The target was the heme-degrading monooxygenase HmoA from Actinomycetes, or possibly one domain of it: MITLVNKVTVTGDLAEFERAHSAVAEFMRVQPGARRFQLLRSAEDPTVFVEVAEWESRDHHARALAAPGFYERAGVMRSLAEFERAMYDVVRTEEPSSGA

The starting design was an antibody Fv: VH: QVQLLESGGKLVKPGGSLRLSCAASGFTEDDVAMIWIRQAPGKGLEWISYIQLDVDYPIYADSLMGRFTISRDNAKNSLYLQMNSLRTEDTAVYYCARQVLKKDPSGQWVVFIDHWGQGTLVTVSS VL: DIVMTQSPLSLPVTPGEPASISCRSSQSLLYDDGKLYLEWYLQKPGQSPQLLIYLGSNRYSGVPDRFSGSGSGTDFTLKISRVEAEDAGVYYCMQRFQIPYTFGGGTKVEIK

This is the structural model for those sequences.
């Protein structure tokens, strides 16, 4: 399990970005090894987002990037925003106490 | 302007090792991947490996897994192909190439291999 | 892996005459976006390959309009309407539908 964290700063039209991102996310959700995806918007700056995407492995993610149609969809999204991405291993998951 | 220059090809005996380099310059935000492709003398082209530039992760042709390793030195804009346990059938010109994402004249976003280096010859023989 | 089969293997052509090169894939290269993930390359003598056609039929920047690509699903054709001396070399089709990217065996165009 590997987690991609992608900070996105939208530089173009927000509505157009949201549509472009949705198209990419829809494509990625059906790729082998895709798990849970979350898109978070900053409470302080509506042009800033963080995507948290879980993948079975780095290999699955790399193959999804290489799949036909990924970059062609991502090109629209990449023209509307700046991206900072990195891969993370989960070190620990803490769940709240139930029944408290 | 993108320039790709392969180096390190030479004569090596079977079982030997060799590291090829690809010096790259002029990378832009358009560059999405680097690719190694080889061509045996008088033969066609064979894809070897692919590495995405933004996640720095390699994918290899299955037939070469375990013998070849791709790596990248971001500080030097260089791509390396480490070849181990070389066989006579590995004799080829080795090219590095770049894959780009661009908007074509019709306005569509397209991925293609637009630049190839000049190649470096690896000869594996007794 | 997707197998790419080219014909003919060798094509002698008189300057000014048309040429036609065929490529067949072992599975459809038509993706659900309506696009054909097939490219054509020319390798001139002593040079590295250069892109001619992408997505089945689109000419890459600087490629003369005498080159045209067409095809459907598994069958593809590169046509040169009037061959010139500078068109000599080996032509390759390549699928970019899935990794590993695979090439046809090549068609050597020779100017008589």
């Amino acid at each position: 399990m590997i987690t991609l964290v992608n900070k996105v700063t939208v530089t173009g039209d927000l509505a157009e970005f949201e549509r472009a991102h949705s198209a990419v996310a829809e494509f990625m959700r059906v790729q082998p090894g895709a798990r849970r995806f979350q898109l978070l918007r900053s409470a302080e700056d509506p042009t800033v987002f963080v995507e948290v995407a879980e993948w079975e492995s780095r290999d699955h993610h790399a193959r999804a990037l290489a799949a036909p149609g990924f970059y062609e969809r991502a090109g629209v999204m990449r023209s509307l925003a700046e991206f900072e991405r990195a891969m993370y291993d989960v070190v620990r998951t803490e769940e709240p106490s139930s029944g408290a | 302007q993108v320039q790709l220059l392969e180096s390190g090809g030479k004569l090596v005996k079977p079982g030997g090792s060799l590291r090829l380099s690809c010096a790259a310059s002029g990378f832009t935000e358009d560059d999405v991947a680097m690719i190694w492709i080889r061509q045996a003398p008088g033969k066609g082209l064979e894809w070897i490996s692919y590495i995405q530039l933004d996640v720095d992760y390699p994918i290899y042709a299955d037939s070469l897994m375990g013998r070849f390793t791709i790596s990248r030195d971001n500080a030097k804009n260089s791509l390396y192909l480490q070849m181990n346990s070389l066989r006579t059938e590995d004799t080829a010109v080795y090219y590095c190439a770049r894959q780009v994402l661009k908007k074509d004249p019709s306005g569509q976003w397209v991925v293609f291999i637009d630049h190839w280096g000049q190649g470096t010859l690896v000869t594996v023989s007794s | 892996d997707i197998v790419m089969t080219q014909s003919p293997l060798s094509l002698p052509v008189t300057p000014g005459e048309p040429a036609s090169i065929s490529c067949r894939s072992s599975q459809s290269l038509l993706y659900d976006d309506g696009k054909l993930y097939l490219e054509w390359y020319l390798q001139k003598p002593g040079q590295s390959p250069q892109l001619l056609i992408y997505l089945g039929s689109n000419r890459y920047s600087g490629v003369p309009d005498r080159f045209s690509g067409s095809g459907s699903g598994t069958d593809f054709t590169l046509k040169i309407s009037r061959v010139e001396a500078e068109d000599a070399g080996v032509y390759y089709c390549m699928q970019r539908f899935q990794i590993p990217y695979t090439f046809g065996g090549g068609t050597k165009v020779e100017i008589k």

The site was largely helical, running from Arg58 to Ser79, with a loop at Pro68 and Gly69 and a neighbouring strand carrying Arg85 and Met87. Antibody residues are marked VH or VL and numbered sequentially along each chain; unmarked residues are the target's. All structures and effects on binding described here were computed, not measured.

The first trial was VH V55I/W109Y. VH Val55, in CDR-H2, lay against Leu65 and made a backbone hydrogen bond to Arg58, while VH Trp109, in CDR-H3, covered Glu72, Gly75, Val76 and Ser79. The pair was predicted to leave binding about the same and was not kept. The isoleucine also reached His61 and Ala62, but the tyrosine fell short of Ser79, so the effects may have offset each other.

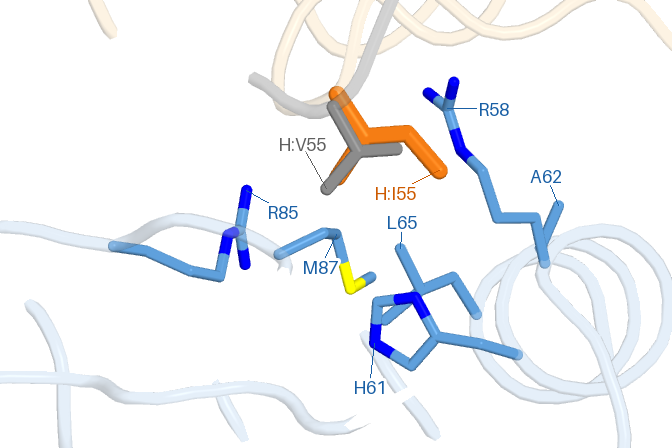
VH V55I beside the target's Arg58, His61, Ala62 and Leu65, with the old side chain gray, the new one orange and target residues blue. Throughout, dashed lines are the polar contacts of just the one model drawn; the description keeps to bonds found in a majority of the models.

Next came VH V111T, at a CDR-H3 valine resting on Tyr71. The design ranked level with the start. Threonine, similar in shape but bearing a hydroxyl, hydrogen-bonded to Glu72, while VL Arg96 lost its salt bridge to that glutamate. One polar partner had apparently replaced another.

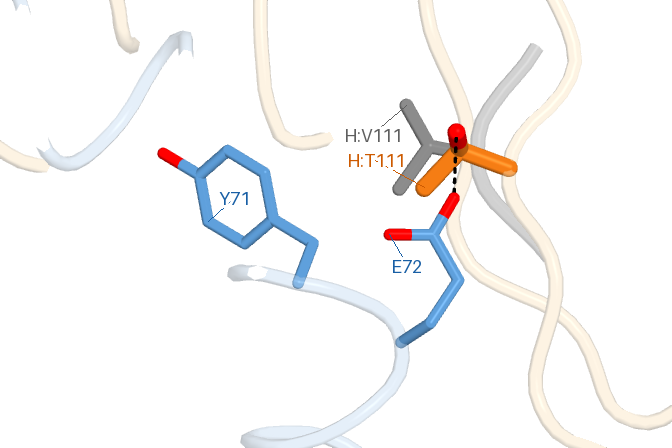
VH V111T with the target's Tyr71 and Glu72.

VH L53D altered a CDR-H2 leucine that had no lasting contact with the target. Predicted binding hardly moved. The aspartate found no partner either, which probably explains why the added charge mattered so little.

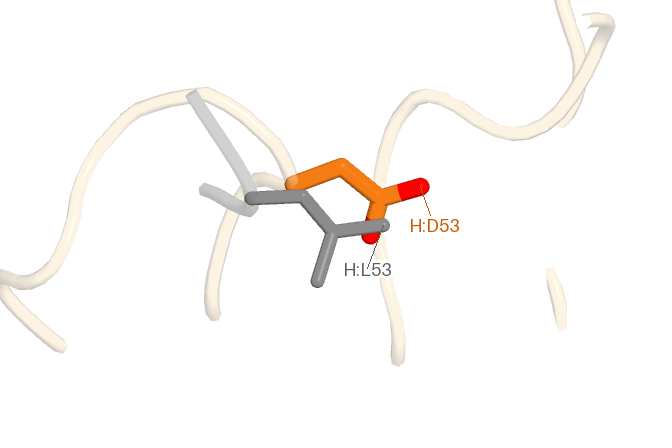
VH L53D, with no target residue close enough to draw.

The fourth trial was VH Q52I/Y57R/I59E/W109Q. In CDR-H2, VH Gln52 touched Leu65 and hydrogen-bonded to the Ala62 backbone, VH Tyr57 lay across Arg58, Asp59 and Ala62, and VH Ile59 met Ala62 and Arg63; VH Trp109 still covered the stretch from Glu72 to Ser79. The result was a predicted loss, and the set was dropped. The new arginine and glutamate formed salt bridges with Asp59 and Arg63, respectively, but the arginine also sat near the like-charged Arg58. The isoleucine gave up the hydrogen bond, and the glutamine reached only Glu72 and Gly75. Exposed salt bridges may have been poor compensation for lost packing, though no one mutation could be blamed.

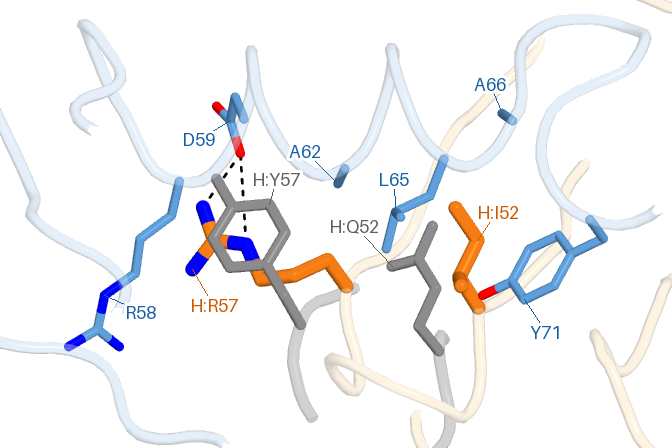
VH Q52I/Y57R near the target's Arg58, Asp59, Ala62, Leu65 and Ala66.

VL Y31I replaced a CDR-L1 tyrosine that leaned on Phe27 and Pro68. It was predicted to improve binding and became the best design so far. Isoleucine retained only the Pro68 contact, while across the interface VH Asp54, already paired with Arg85, gained a salt bridge to Arg78. The smaller side chain may have let the antibody settle differently, since the local contacts alone did not explain the gain.

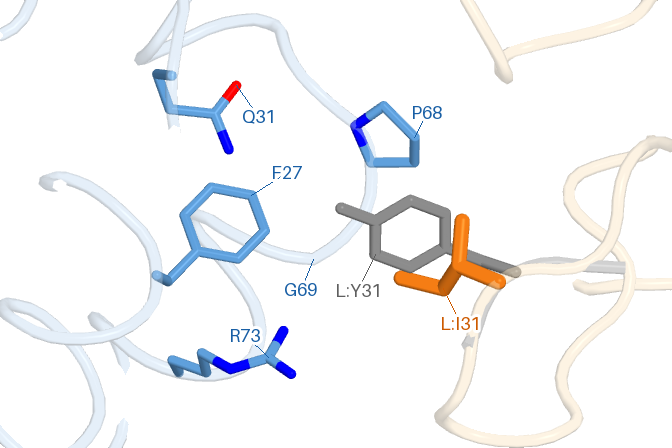
VL Y31I with the target's Phe27, Pro68 and Gly69.

On that background, VL I31T/F97M changed two residues touching Pro68, the second in CDR-L3. No clear change in binding was predicted, so VL Ile31 and VL Phe97 stayed. Both replacements still met Pro68, and the salt bridge with Arg73 passed from VL Asp32 to VL Asp33. The proline seemed to accept various side chains.

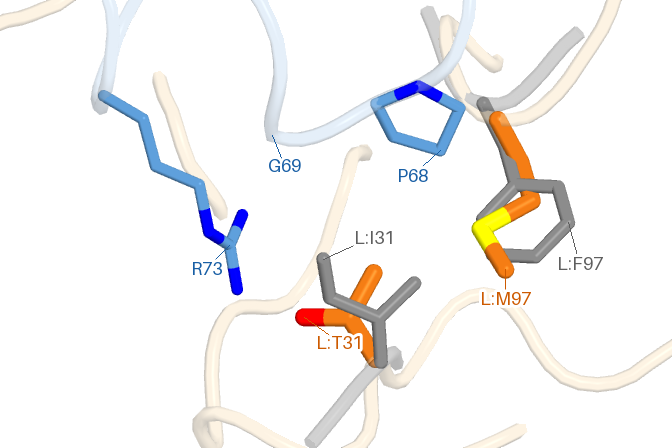
VL I31T/F97M around the target's Pro68, Gly69 and Arg73.

The seventh trial combined VH Q52V/D54E/W109Y/V111T. By then VH Gln52 touched Leu65 and hydrogen-bonded to Tyr71, and VH Asp54 bonded to Tyr71, Arg78 and Arg85. VH Trp109 covered Glu72, Gly75 and Val76, and VH Val111 rested on Tyr71. This design ranked higher, and all four mutations were carried forward. Valine sat against Ala62 and Leu65, a nonpolar match for a nonpolar patch. The longer glutamate preserved the aspartate's bonds and also lay along Arg85. Tyrosine covered the same residues as tryptophan, and threonine again took over Glu72 from VL Arg96. Since the last two mutations had appeared in neutral trials, the CDR-H2 pair was a plausible source of the gain, but it was never tested separately.

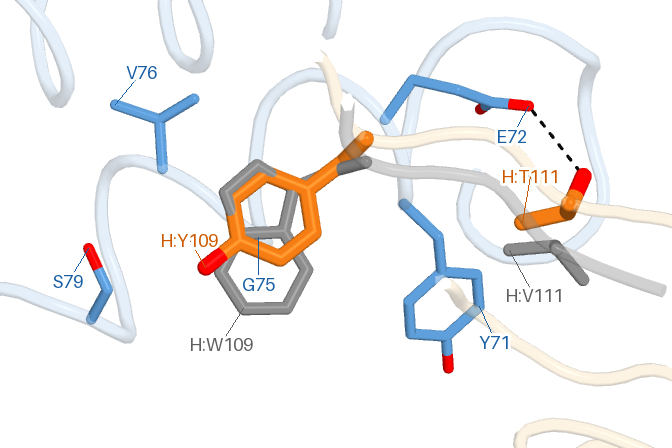
VH W109Y/V111T along the target's Tyr71, Glu72, Gly75 and Val76.

VH D56K/Y57E was then tried with VL Y37W/F97Q. VH Asp56 only grazed Arg58, and VH Tyr57 spanned Arg58, Asp59 and Ala62. VL Tyr37, in CDR-L1, touched Pro68 and hydrogen-bonded to Glu72, while VL Phe97 now just brushed Pro68. Together they were predicted to impair binding and were discarded. The lysine made no stable contact, the glutamate lost touch with Asp59, and VH Val55 lost its backbone bond to Arg58. The tryptophan lay against Pro68, Gly69 and Glu72 without the hydrogen bond, and the glutamine remained marginal. The missing bonds, or an acid placed near Asp59, could have accounted for the loss.

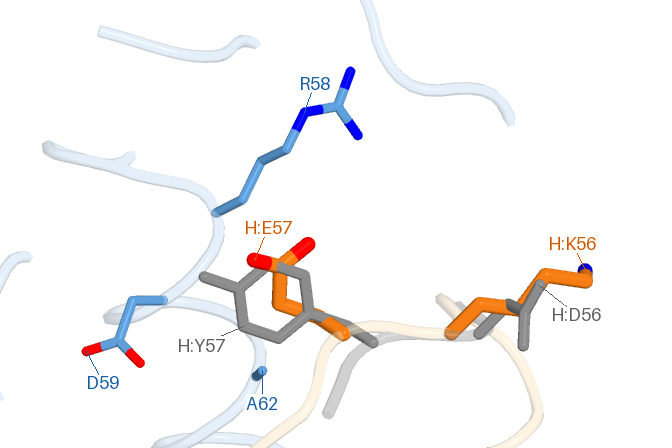
VH D56K/Y57E beside the target's Arg58, Asp59 and Ala62.

The ninth trial was VH V32I/E54D/Y57F/L101D. VH Val32, in CDR-H1, and VH Leu101, in CDR-H3, both touched Tyr71; VH Glu54 held Tyr71, Arg78 and Arg85; and VH Tyr57 lay over Arg58, Asp59 and Ala62. The design ranked lower and was set aside. The replacements at VH 32, 57 and 101 kept the same neighbours, but the aspartate at VH 54 lost both salt bridges. Its shortness was unlikely to be the whole cause, since aspartate had reached both arginines earlier. Placing a charge against the Tyr71 ring at VH 101, where leucine had been, may also have been costly.

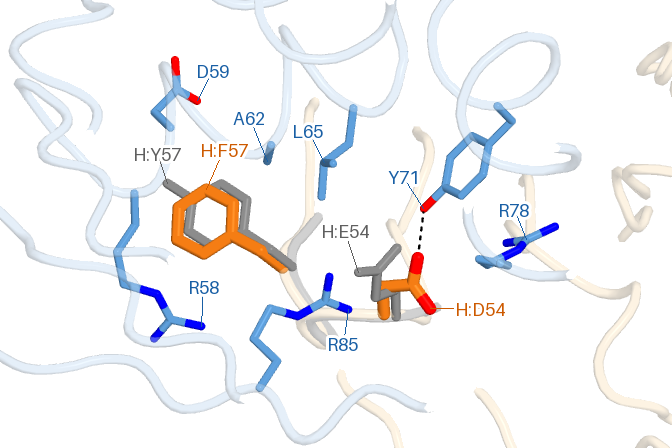
VH E54D/Y57F with the target's Arg58, Asp59, Ala62, Tyr71, Arg78 and Arg85.

VL F97I, tried alone, replaced the phenylalanine that brushed Pro68. The prediction was essentially unchanged, and phenylalanine stayed. Isoleucine made equally faint contact, as might be expected at the edge of an interface.

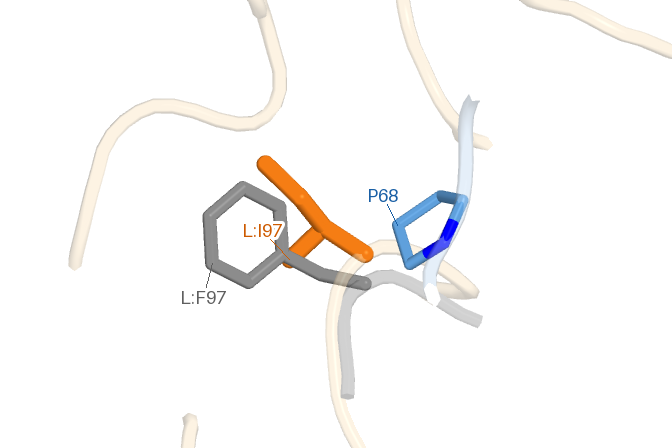
VL F97I near the target's Pro68.

VH V32P/V55I changed the valine touching Tyr71 and the valine that met Leu65 and Arg58. The pair was predicted to boost binding and became the best design so far. Proline stayed against Tyr71, and VH Glu54 now pressed on that ring too. Isoleucine again extended to His61 and Ala62 while keeping the backbone bond to Arg58. Proline may have stiffened CDR-H1 as isoleucine filled space along the helix. Because VH V55I had been part of a neutral trial before, the proline or the altered background may have made the difference.

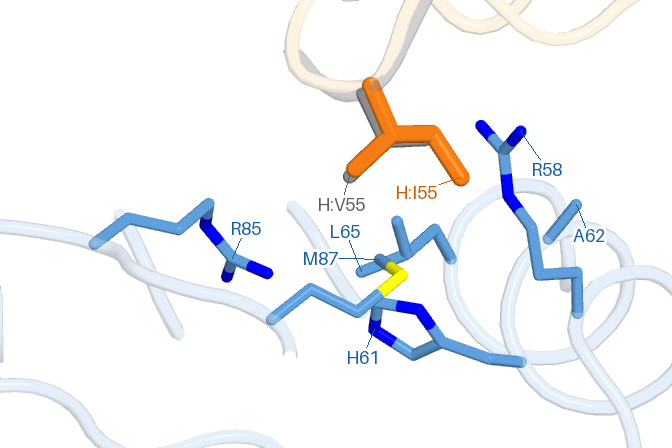
VH V55I against the target's Arg58, His61, Ala62 and Leu65.

The twelfth trial paired VH Y109R with VL I99L. The tyrosine covered Glu72, Gly75 and Val76, and the CDR-L3 isoleucine skimmed Arg63 and Ala66. Neither a gain nor a loss was predicted, and the pair was not adopted. Arginine lay on Gly75 and Val76 without forming a salt bridge to Glu72, and leucine just reached Ala66. The arginine's long aliphatic stem may have stood in for the ring.

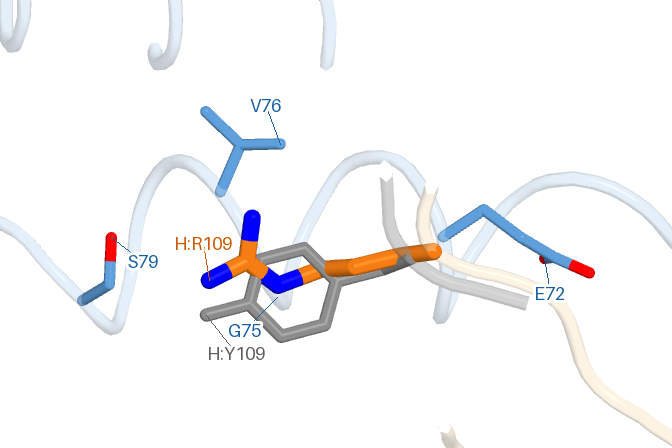
VH Y109R by the target's Glu72, Gly75 and Val76.

VH Y109W restored the original residue over Glu72, Gly75 and Val76. It ranked alongside the best design so far, which kept its tyrosine. Tryptophan covered the same residues and added a hydrogen bond to the Gly75 backbone, so either ring seemed adequate here.

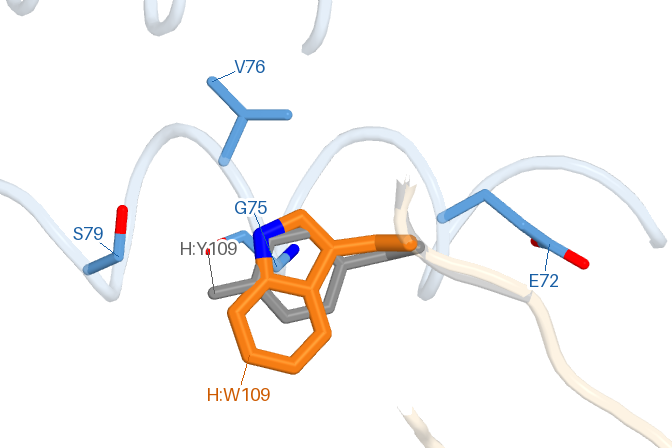
VH Y109W over the target's Glu72, Gly75 and Val76.

VL D33R reversed the charge of a CDR-L1 residue in glancing contact with Gly69 and Arg73. Binding was predicted to hold steady, and the aspartate remained. The arginine had no persistent target contact, perhaps escaping repulsion from Arg73 by facing the solvent.

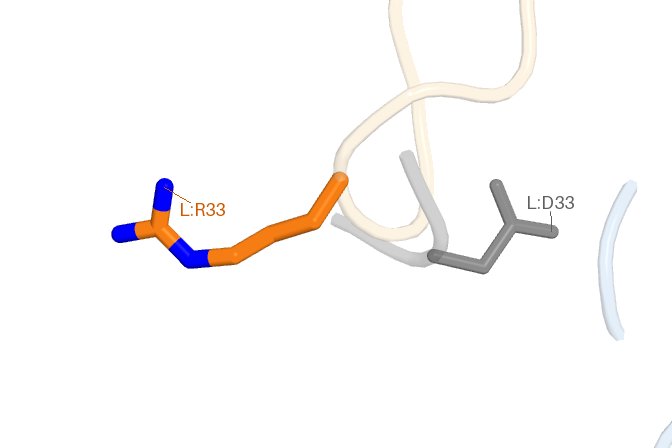
VL D33R, with the old binder laid onto the new pose and no target residue close enough to draw.

VH Q99L changed a CDR-H3 glutamine that did not engage the target. It made no appreciable predicted difference and was not kept. The leucine likewise stayed out of contact.

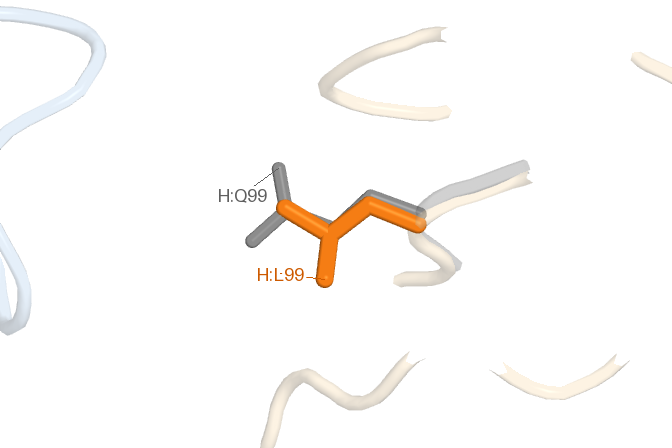
VH Q99L, with no target residue near enough to show.

The best design overall came from the eleventh trial and carried VH V32P/Q52V/D54E/V55I/W109Y/V111T and VL Y31I. It ranked far higher than the start, with a confidently predicted interface: VH: QVQLLESGGKLVKPGGSLRLSCAASGFTEDDPAMIWIRQAPGKGLEWISYIVLEIDYPIYADSLMGRFTISRDNAKNSLYLQMNSLRTEDTAVYYCARQVLKKDPSGQYVTFIDHWGQGTLVTVSS VL: DIVMTQSPLSLPVTPGEPASISCRSSQSLLIDDGKLYLEWYLQKPGQSPQLLIYLGSNRYSGVPDRFSGSGSGTDFTLKISRVEAEDAGVYYCMQRFQIPYTFGGGTKVEIK

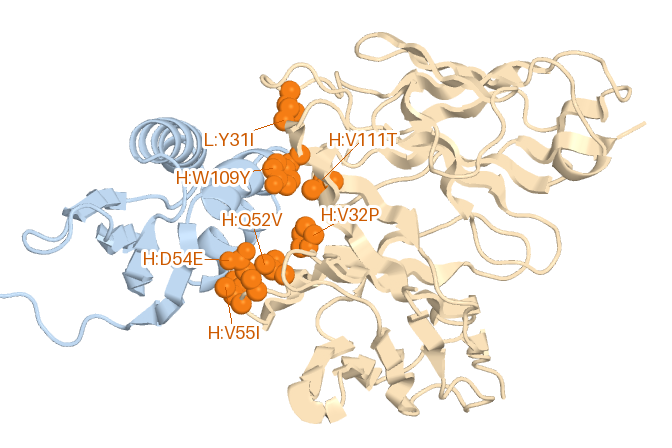
The final complex, with the target pale blue, the binder pale orange and side chains that differ from the start as orange spheres.

The predictions favored a binder that covered the nonpolar helix faces and met the charges beside them, although most mutations were judged in groups. Over His61, Ala62 and Leu65, they favored branched aliphatic side chains, valine at VH 52 and isoleucine at VH 55, with a backbone bond to Arg58. VH Tyr50, VH Tyr57 and VH Ile59 completed that face. Tyr71 was ringed by VH Pro32, VH Leu101 and an acid at VH 54, glutamate in the best design, which also bridged Arg78 and Arg85. Glu72 took hydroxyls from VH Thr111 and VL Tyr37, Gly75 and Val76 accepted a large side chain at VH 109, and Pro68 suited one smaller than tyrosine at VL 31.

Combinations that replaced VH Tyr57, put a charge at VH 59 or 101, or removed the VL Tyr37 hydroxyl all ranked lower, so these are changes to be wary of, though none was isolated. Mutations at VH 53 and 99 and VL 33, 97 and 99, which had little hold on the target, offered no predicted benefit.